Student: The target is a bacterial RNA-binding S4 domain-containing protein: MSTAKPTAKATAAEKIEIRADPIELTQLLKFAGLFESGGEAKHAINNGAVTVNGAVETAARKKILHGDVISCAGQTLVVKSLSK

The starting antibody Fv is: VH: EVQLVESGGGLVQPGGSLRLSCAASGFKDDDYRMHWVRQAPGKGLEWVAAIFEDGATTYYADSVKGRFTISADTSKNTAYLQMNSLRAEDTAVYYCSRPGKHGALSVWGQGTLVTVSS VL: DIQMTQSPSSLSASVGDRVTITCRASQDVFKFLAWYQQKPGKAPKLLIYSASNLASGVPSRFSGSRSGTDFTLTISSLQPEDFATYYCQQLLSPPFTFGQGTKVEIK

The predicted pose of the binder on its target:
Amino acid sequence: MSTAKPTAKATAAEKIEIRADPIELTQLLKFAGLFESGGEAKHAINNGAVTVNGAVETAARKKILHGDVISCAGQTLVVKSLSK
Amino acid sequence: EVQLVESGGGLVQPGGSLRLSCAASGFKDDDYRMHWVRQAPGKGLEWVAAIFEDGATTYYADSVKGRFTISADTSKNTAYLQMNSLRAEDTAVYYCSRPGKHGALSVWGQGTLVTVSS
Amino acid sequence: DIQMTQSPSSLSASVGDRVTITCRASQDVFKFLAWYQQKPGKAPKLLIYSASNLASGVPSRFSGSRSGTDFTLTISSLQPEDFATYYCQQLLSPPFTFGQGTKVEIK
Repeated sequence: MSTAKPTAKATAAEKIEIRADPIELTQLLKFAGLFESGGEAKHAINNGAVTVNGAVETAARKKILHGDVISCAGQTLVVKSLSK
Repeated sequence: EVQLVESGGGLVQPGGSLRLSCAASGFKDDDYRMHWVRQAPGKGLEWVAAIFEDGATTYYADSVKGRFTISADTSKNTAYLQMNSLRAEDTAVYYCSRPGKHGALSVWGQGTLVTVSS
Repeated sequence: DIQMTQSPSSLSASVGDRVTITCRASQDVFKFLAWYQQKPGKAPKLLIYSASNLASGVPSRFSGSRSGTDFTLTISSLQPEDFATYYCQQLLSPPFTFGQGTKVEIK
């Protein structure tokens, strides 16, 4: 299947590398340095401040996979799993 | 160094349209991030719209939602604010601003005045 | 929407004074708070990001702090060039709202 993919080069979203997916959303946000604690991250998620793949996510333990796109605090992170 | 220059402001009647441009120089490739912030004469700052680094994720203030559209064309190093159904309360100086990686608005243009009046 | 309430709306102070401006968020915004300075006829200038980090080129007399949902901008020794209006902005979630501003006048 050949599709003309949009140029990924037009996207400047930051990549965040994790050892292996899945990772819980709260753990990812803490690992990325957006929050100092899991409790802060959980609070922000529960209050609708975080999106996963363009949709507001309120489940703090949401499993995040390779290729997922996370937005919070005006920042967008693309998850890259090193285990693939 | 990154510089931003707004253009496209002017006088328009209520119900009219204008398109603002924000030309960036010193731009690193493929970074779509831009905000629009406005300031009515003698008033404070009001955040209007943002486009995120993917060039597709956009957000708007409730006061402009459905009437304004933010977009960006990285091949021209330019962001846009399409303003439709303009109202008198949209009269303001419009700034484009580029956030740093921390999210705060690090680089500002000098602003372009939009006047909506009969 | 998260409201940002600044106080005072204006103040007058002498050169050399310690000046504090506060900003309260209607919900927790964690560290995602910026401070800006705006002089008449000019675009705003970033002073502080992430509640307490000094932006590049900003004099060390400026500092920011956070206690819960309360944020403070401090000018440790006011200078004549600090005559301006100061704004806070929350950057946790859109709409990325500003406070109403605090005008600082020098006696």

Where do they meet?

Tutor: L:Phe30 rests against loop residue Phe35 and helical Glu40, His43 and Ala44. L:Phe32 covers Leu34, Phe35 and Ala73, while L:Leu92 touches Ala49 and hydrogen-bonds to Ala73, backbone to backbone. The heavy chain reaches Ala12, Ala13 and strand residue Thr76.

H: and L: mark the antibody's heavy and light chains, each numbered sequentially; unprefixed residues are the target's. All structures and outcomes here are computed estimates, not measurements. Each step modifies the template, the best design so far.

Student: Step one combines H:Asp30Asn, L:Phe30Tyr, L:Leu91Gln and L:Leu92Tyr. These would impair recognition of the target. True?

Tutor: True, predicted recognition suffers badly, and no reliable pose emerges. H:Asp30 and L:Leu91 were marginal, but L:Phe30 and L:Leu92 covered largely nonpolar surface, where added hydroxyls may lack partners.

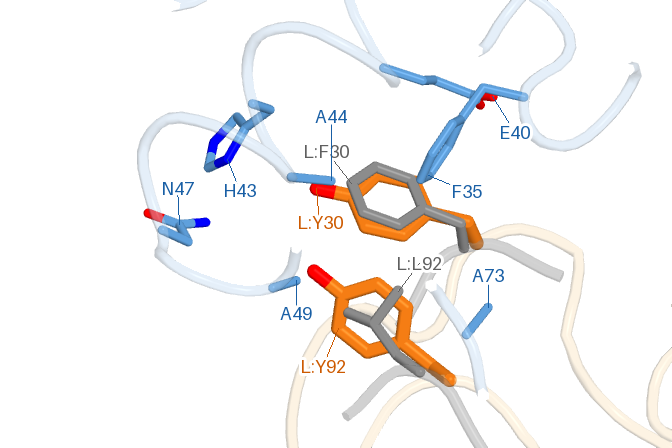
L:Phe30Tyr and L:Leu92Tyr near Phe35, His43 and Ala49, with old side chains gray, new ones orange and target residues blue. In every panel, a dashed line is a polar contact in that particular model; the text goes by what most predictions agree on, which may be fewer bonds.

Student: Would H:Tyr32Glu with L:Phe32Tyr bind better or worse than the template?

Tutor: Better, by prediction, so both carry forward. L:Tyr32 in CDR-L1 still touches Ala73 and adds a hydrogen bond to the Leu34 backbone, plausibly through its hydroxyl. H:Glu32 makes no lasting contact. As the pose shifts, L:Asp28 meets His43 and L:Lys31 loses its bond to Gly33.

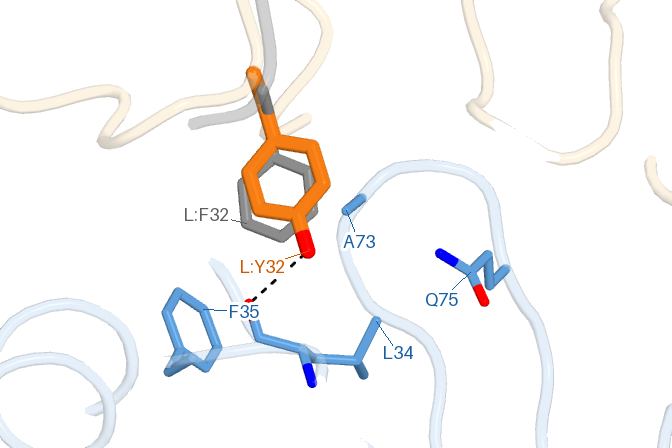
L:Phe32Tyr beside Leu34, Phe35 and Ala73.

Student: Are H:Phe52Leu, H:Asp54Arg, L:Phe30Lys and L:Tyr32Trp together an improvement or a regression?

Tutor: A large predicted regression, with no dependable pose. H:Phe52 lay on Gly74, and L:Tyr32 supplied the Leu34 bond. Lysine at L:30 might seem suited to Glu40, but it also brings charge beside Phe35.

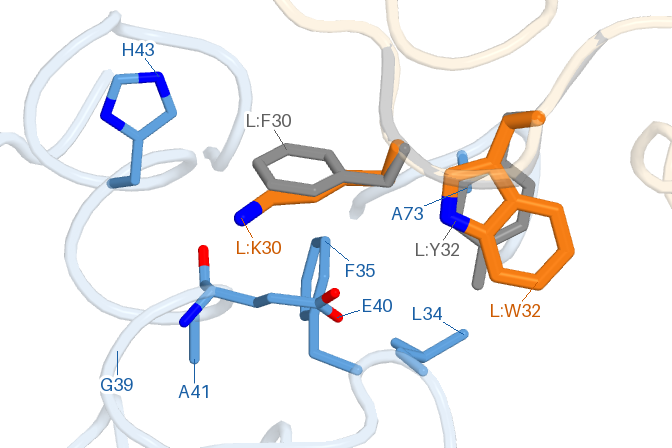
L:Tyr32Trp and L:Phe30Lys overlaid on the template's pose, near Leu34, Phe35 and Glu40.

Student: I'm curious whether L:Phe30Gly, L:Leu91Lys and L:Leu92Gly leave the target bound more firmly.

Tutor: No, far less firmly in the model, which cannot place the antibody with confidence. The glycines remove side chains that both touched Phe35, probably leaving it uncovered and the loops floppier.

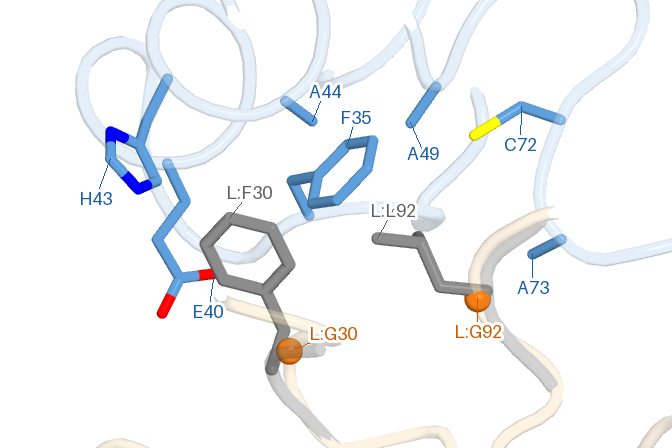
L:Leu92Gly and L:Phe30Gly overlaid on the template's pose, around Phe35, His43 and Ala49.

Student: H:Thr57Leu, H:Tyr59Asp, L:Phe30Trp and L:Ser93Leu would impair recognition. True?

Tutor: True, severe impairment is predicted, and the pose is uncertain. The heavy positions contributed little contact, and L:Ser93 touched Ala49. Tryptophan may be too bulky against the helix, though the replacements cannot be judged separately.

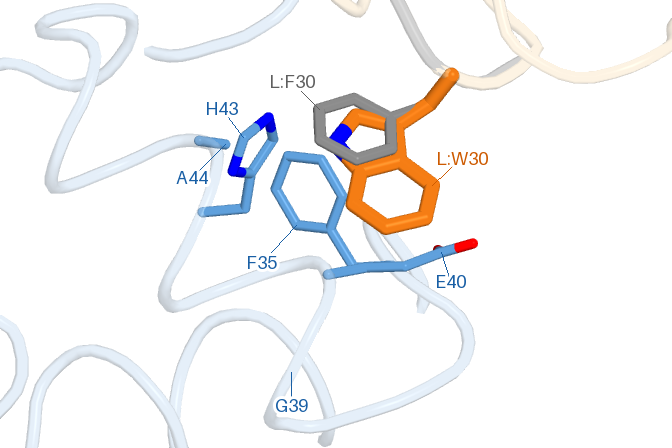
L:Phe30Trp overlaid on the template's pose, against Phe35, Glu40 and His43.

Student: Would H:Arg33Glu, H:Tyr59Phe and L:Tyr32Met bind better or worse?

Tutor: Much worse, the prediction says, without a trustworthy pose. Methionine lacks tyrosine's ring and its hydroxyl for Leu34. The charge reversal at H:33, which grazed Gly74, could also matter.

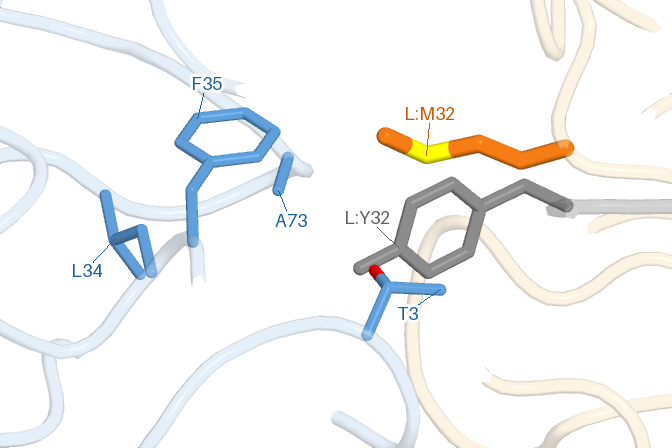
L:Tyr32Met near Leu34, Phe35 and Ala73.

Student: Is the variant with H:Thr57Val, L:Phe30Leu and L:Phe96Met an improvement or a regression?

Tutor: A predicted regression. L:Leu30 keeps Phe35, Glu40 and His43 but not Ala44; H:Val57 gains Gly54, and L:Met96 drifts from Gly74. The shifted pose bonds H:Arg33 to Gly74 and H:Glu53 to Ser71, but costs H:Glu53 its bond to the Thr76 backbone. These mixed changes single out no cause.

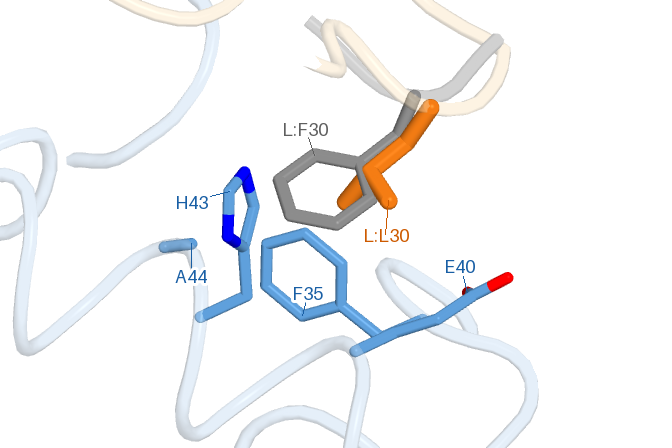
L:Phe30Leu against Phe35, Glu40, His43 and Ala44.

Student: Do L:Phe30Ala, L:Tyr32His, L:Leu92Ser and L:Ser93Phe hold the target more firmly?

Tutor: No, predicted binding is far weaker, and no convincing pose remains. The residues covering Phe35, Ala49 and Ala73 mostly become smaller or more polar, presumably sacrificing nonpolar burial that L:Phe93 cannot restore.

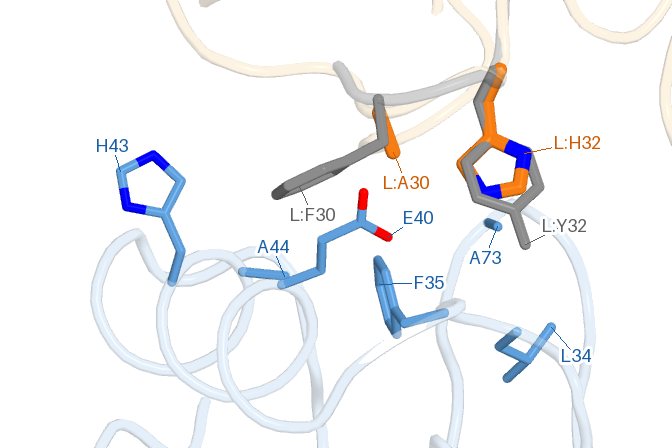
L:Tyr32His and L:Phe30Ala overlaid on the template's pose, near Leu34, Phe35 and His43.

Student: H:Phe52Trp, H:Thr57Asn and L:Leu92Phe would impair recognition. True?

Tutor: True, as modelled. H:Trp52 in CDR-H2 lies on Ser71 instead of Gly74, and H:Asn57 only brushes Thr51 and Gly54. L:Phe92 in CDR-L3 adds Ala44 but loses the Ala73 backbone bond. In the shifted pose, L:Asp28 leaves His43 and L:Ser93 leaves Ala49, so the cost may be spread around.

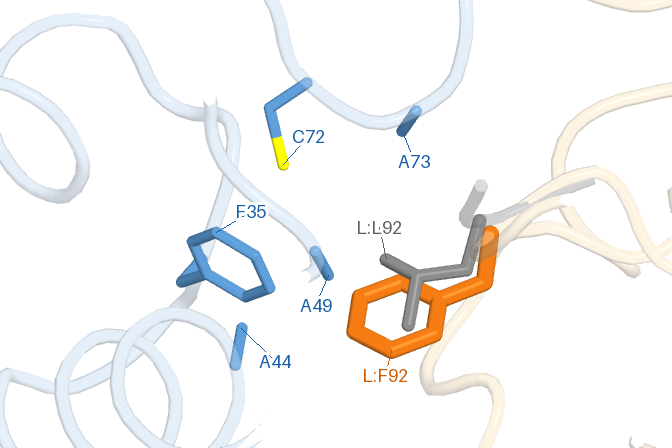
L:Leu92Phe among Phe35, Ala44, Ala49 and Ala73.

Student: Would H:Asp54Leu, L:Phe30Ile and L:Leu91Tyr bind better or worse?

Tutor: Better, according to the prediction, and this becomes the template. H:Leu54 rests on Pro6, offering nonpolar surface where aspartate hardly engaged. L:Ile30 keeps Phe35, Glu40 and His43, and L:Tyr91 stays marginal. The pose moves, bringing H:Asp29 onto Thr11 and Ala12 and bonding H:Arg33 to the Gly74 backbone, while L:Leu92 loses its Ala73 bond. Leucine at L:30 touched the same residues in a losing variant, so those contacts alone don't explain the gain.

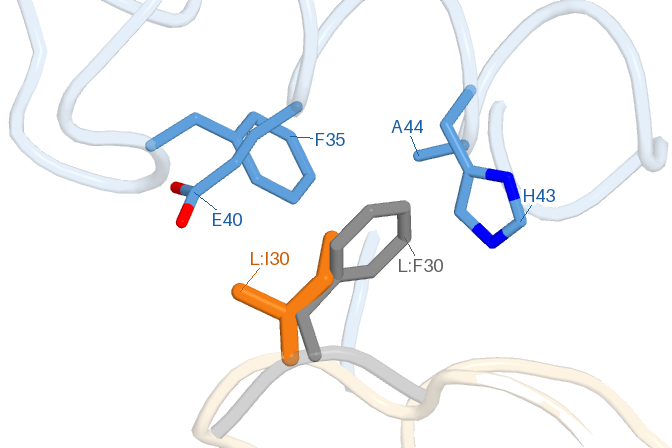
L:Phe30Ile against Phe35, Glu40 and His43.

Student: Is H:Leu54Met with L:Ser93Asp an improvement or a regression?

Tutor: A large regression in predicted binding. H:Met54 adds Ala10 and Thr11 to Pro6, and L:Asp93 presses on Ala49. However, hydrogen bonds from H:Thr57 to Gly54 and L:Asp28 to His43 disappear. A carboxylate against alanine may also be costly to shield from water.

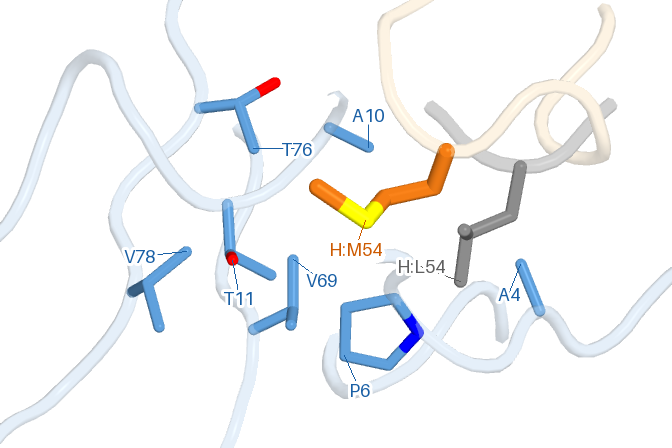
H:Leu54Met near Pro6, Ala10 and Thr11.

Student: I wonder whether H:Gly100Val with L:Tyr91Trp binds more firmly.

Tutor: No, it is expected to bind far less firmly. L:Trp91 meets Ala73 and L:Leu92 regains its backbone bond, but H:Val100 in CDR-H3 loses glycine's faint touch on Gly74. H:Asp29 leaves Thr11 and Ala12, and H:Phe52 leaves Ser71. Perhaps the added bulk unseats the heavy chain.

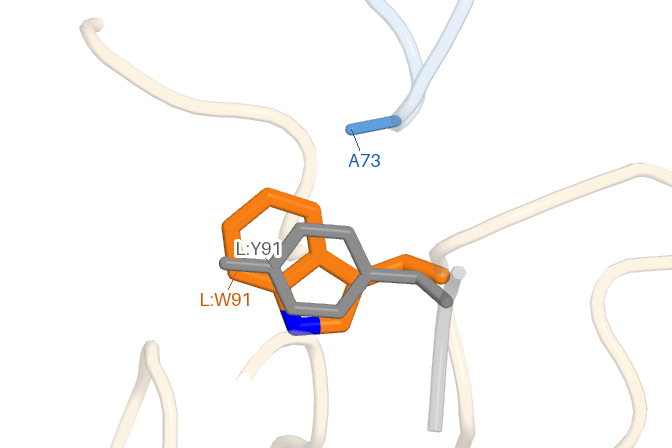
L:Tyr91Trp beside Ala73.

Student: H:Asp29Lys, H:Lys101Ile, H:His102Glu and L:Tyr32Trp would impair recognition. True?

Tutor: True, predicted recognition declines. L:Trp32 retains Leu34 and Ala73 but loses Phe35 and the Leu34 hydrogen bond, suggesting that a larger ring is no substitute for tyrosine. H:Glu102 loses the backbone bond to Gln75, H:Lys29 releases Thr11 and Ala12, and H:Ile101 merely skims Lys9.

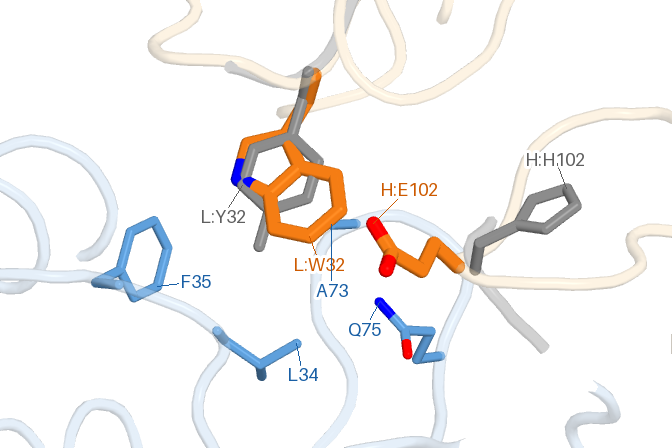
L:Tyr32Trp and H:His102Glu near Leu34, Phe35, Ala73 and Gln75.

Student: Would H:Arg33Ile with L:Leu33Val bind better or worse?

Tutor: Better in the model, and both are kept. H:Ile33 in CDR-H1 gives up arginine's bond to Gly74, and L:33 has no stable target contact before or after. The benefit may come from repositioning: H:Leu54 now lies on Ala13 and Thr76, and L:Tyr91 bonds to Gly74 backbone to backbone, though H:Thr57 loses its Gly54 bond.

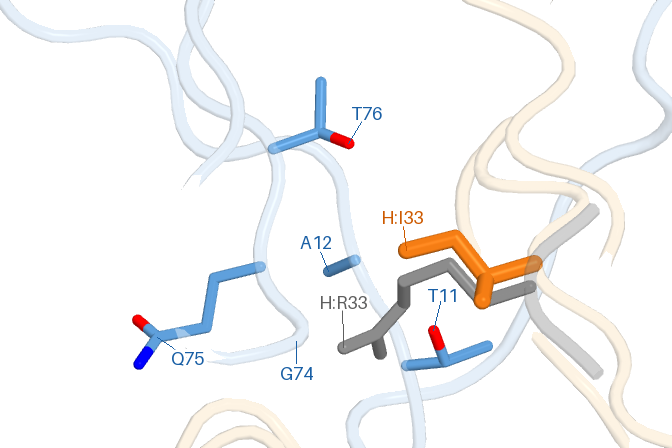
H:Arg33Ile near Gly74, Gln75 and Thr76.

Student: Is L:Tyr32Ala with L:Leu92Asp an improvement or a regression?

Tutor: A steep predicted regression, leaving no credible pose. Alanine removes the ring over Leu34, Phe35 and Ala73, along with the hydroxyl. Aspartate puts charge where leucine covered Phe35 and Ala49. Either could disrupt this nonpolar patch.

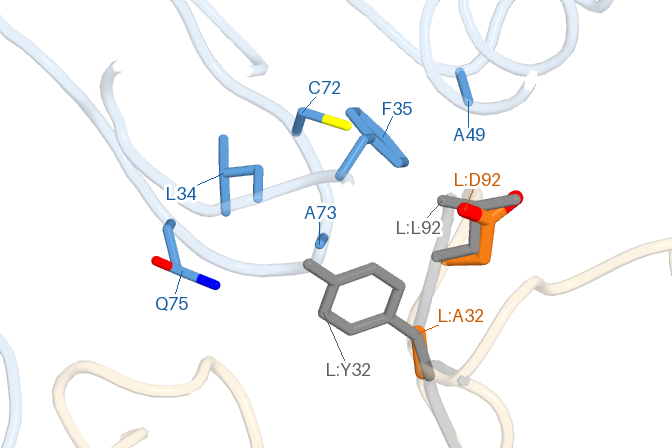
L:Leu92Asp and L:Tyr32Ala overlaid on the template's pose, around Leu34, Phe35, Ala49 and Ala73.

Student: Do H:Asp30Gly, H:Phe52Tyr and L:Tyr91Asp leave the target bound more firmly?

Tutor: No, computed binding is much weaker. H:Gly30 gains a backbone bond to Ala12, and H:Tyr52 adds Ser71 to Gly74. But L:Asp91 loses the Gly74 backbone bond, while H:Leu54 slips off Ala13 and L:Tyr32 sits less closely on Leu34. The ring at L:91 may have helped support the pose.

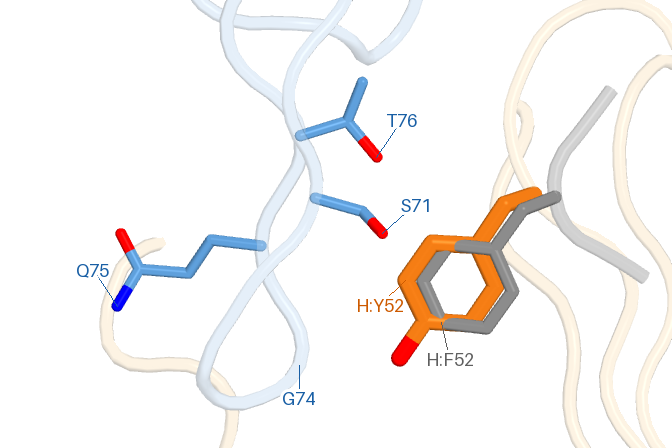
H:Phe52Tyr near Ser71 and Gly74.

Student: H:Asp31Glu, H:Gly55Val, L:Leu92Phe and L:Ser93Lys would impair recognition. True?

Tutor: Not true; predicted recognition improves, and all are kept. H:Val55 settles on Asn53, Gly54 and Val69, which glycine scarcely reached. L:Lys93 keeps Ala49 and hydrogen-bonds to the Asn47 backbone. L:Phe92 retains Ala49, trading Phe35 and the Ala73 bond for His43 and Ala44. H:Glu31 stays peripheral. The pose shifts, bonding H:Glu32 to Thr76 but breaking L:Tyr91's bond to Gly74. L:Phe92 also appeared in a losing variant, so its value may depend on its companions.

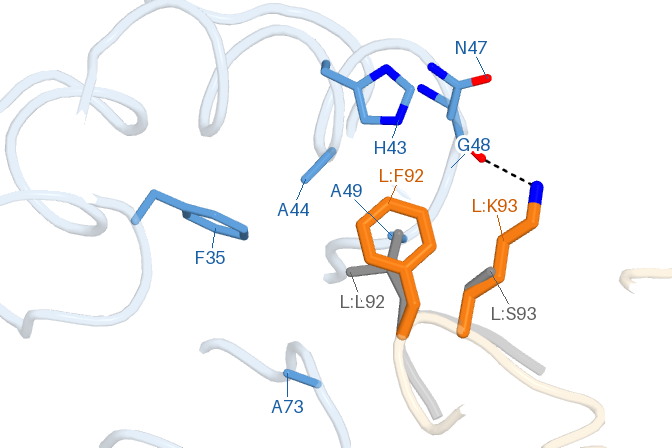
L:Leu92Phe and L:Ser93Lys near His43, Ala44, Asn47 and Ala49.

Student: Which design comes out best overall?

Tutor: That last one, predicted with a confident interface to bind far better than the start: VH: EVQLVESGGGLVQPGGSLRLSCAASGFKDDEEIMHWVRQAPGKGLEWVAAIFELVATTYYADSVKGRFTISADTSKNTAYLQMNSLRAEDTAVYYCSRPGKHGALSVWGQGTLVTVSS VL: DIQMTQSPSSLSASVGDRVTITCRASQDVIKYVAWYQQKPGKAPKLLIYSASNLASGVPSRFSGSRSGTDFTLTISSLQPEDFATYYCQQYFKPPFTFGQGTKVEIK

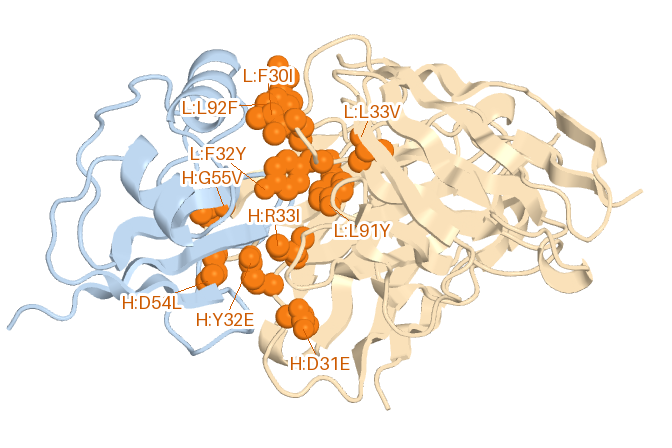
The whole final complex, with the target pale blue, the antibody pale orange and side chains that differ from the start as orange spheres.

Student: What does this target want from a binder?

Tutor: Replacements always came in groups, so individual preferences are inferences. The predictions favor light-chain coverage of Phe35 and the neighboring helix: isoleucine or phenylalanine at L:30, tyrosine at L:32 bonding to the Leu34 backbone, and leucine or phenylalanine at L:92 over Ala49. Tyrosine fits at L:91, and lysine at L:93 can reach the Asn47 backbone.

On the heavy chain, they favor H:Phe52 on Gly74 and nonpolar H:Ile33, H:Leu54 and H:Val55 against Gln75, Thr76 and Val69. Polar contacts complete the site: H:Asp30 forms a salt bridge with Lys9, H:Glu32 bonds to Thr76, and the H:His102 backbone bonds to Gln75.

They disfavor variants with tiny or charged side chains at L:30 and L:92, anything displacing L:Tyr32, charge at L:91, and tryptophan at L:30, L:32, L:91 or H:52. A new contact is little help if established ones are lost elsewhere.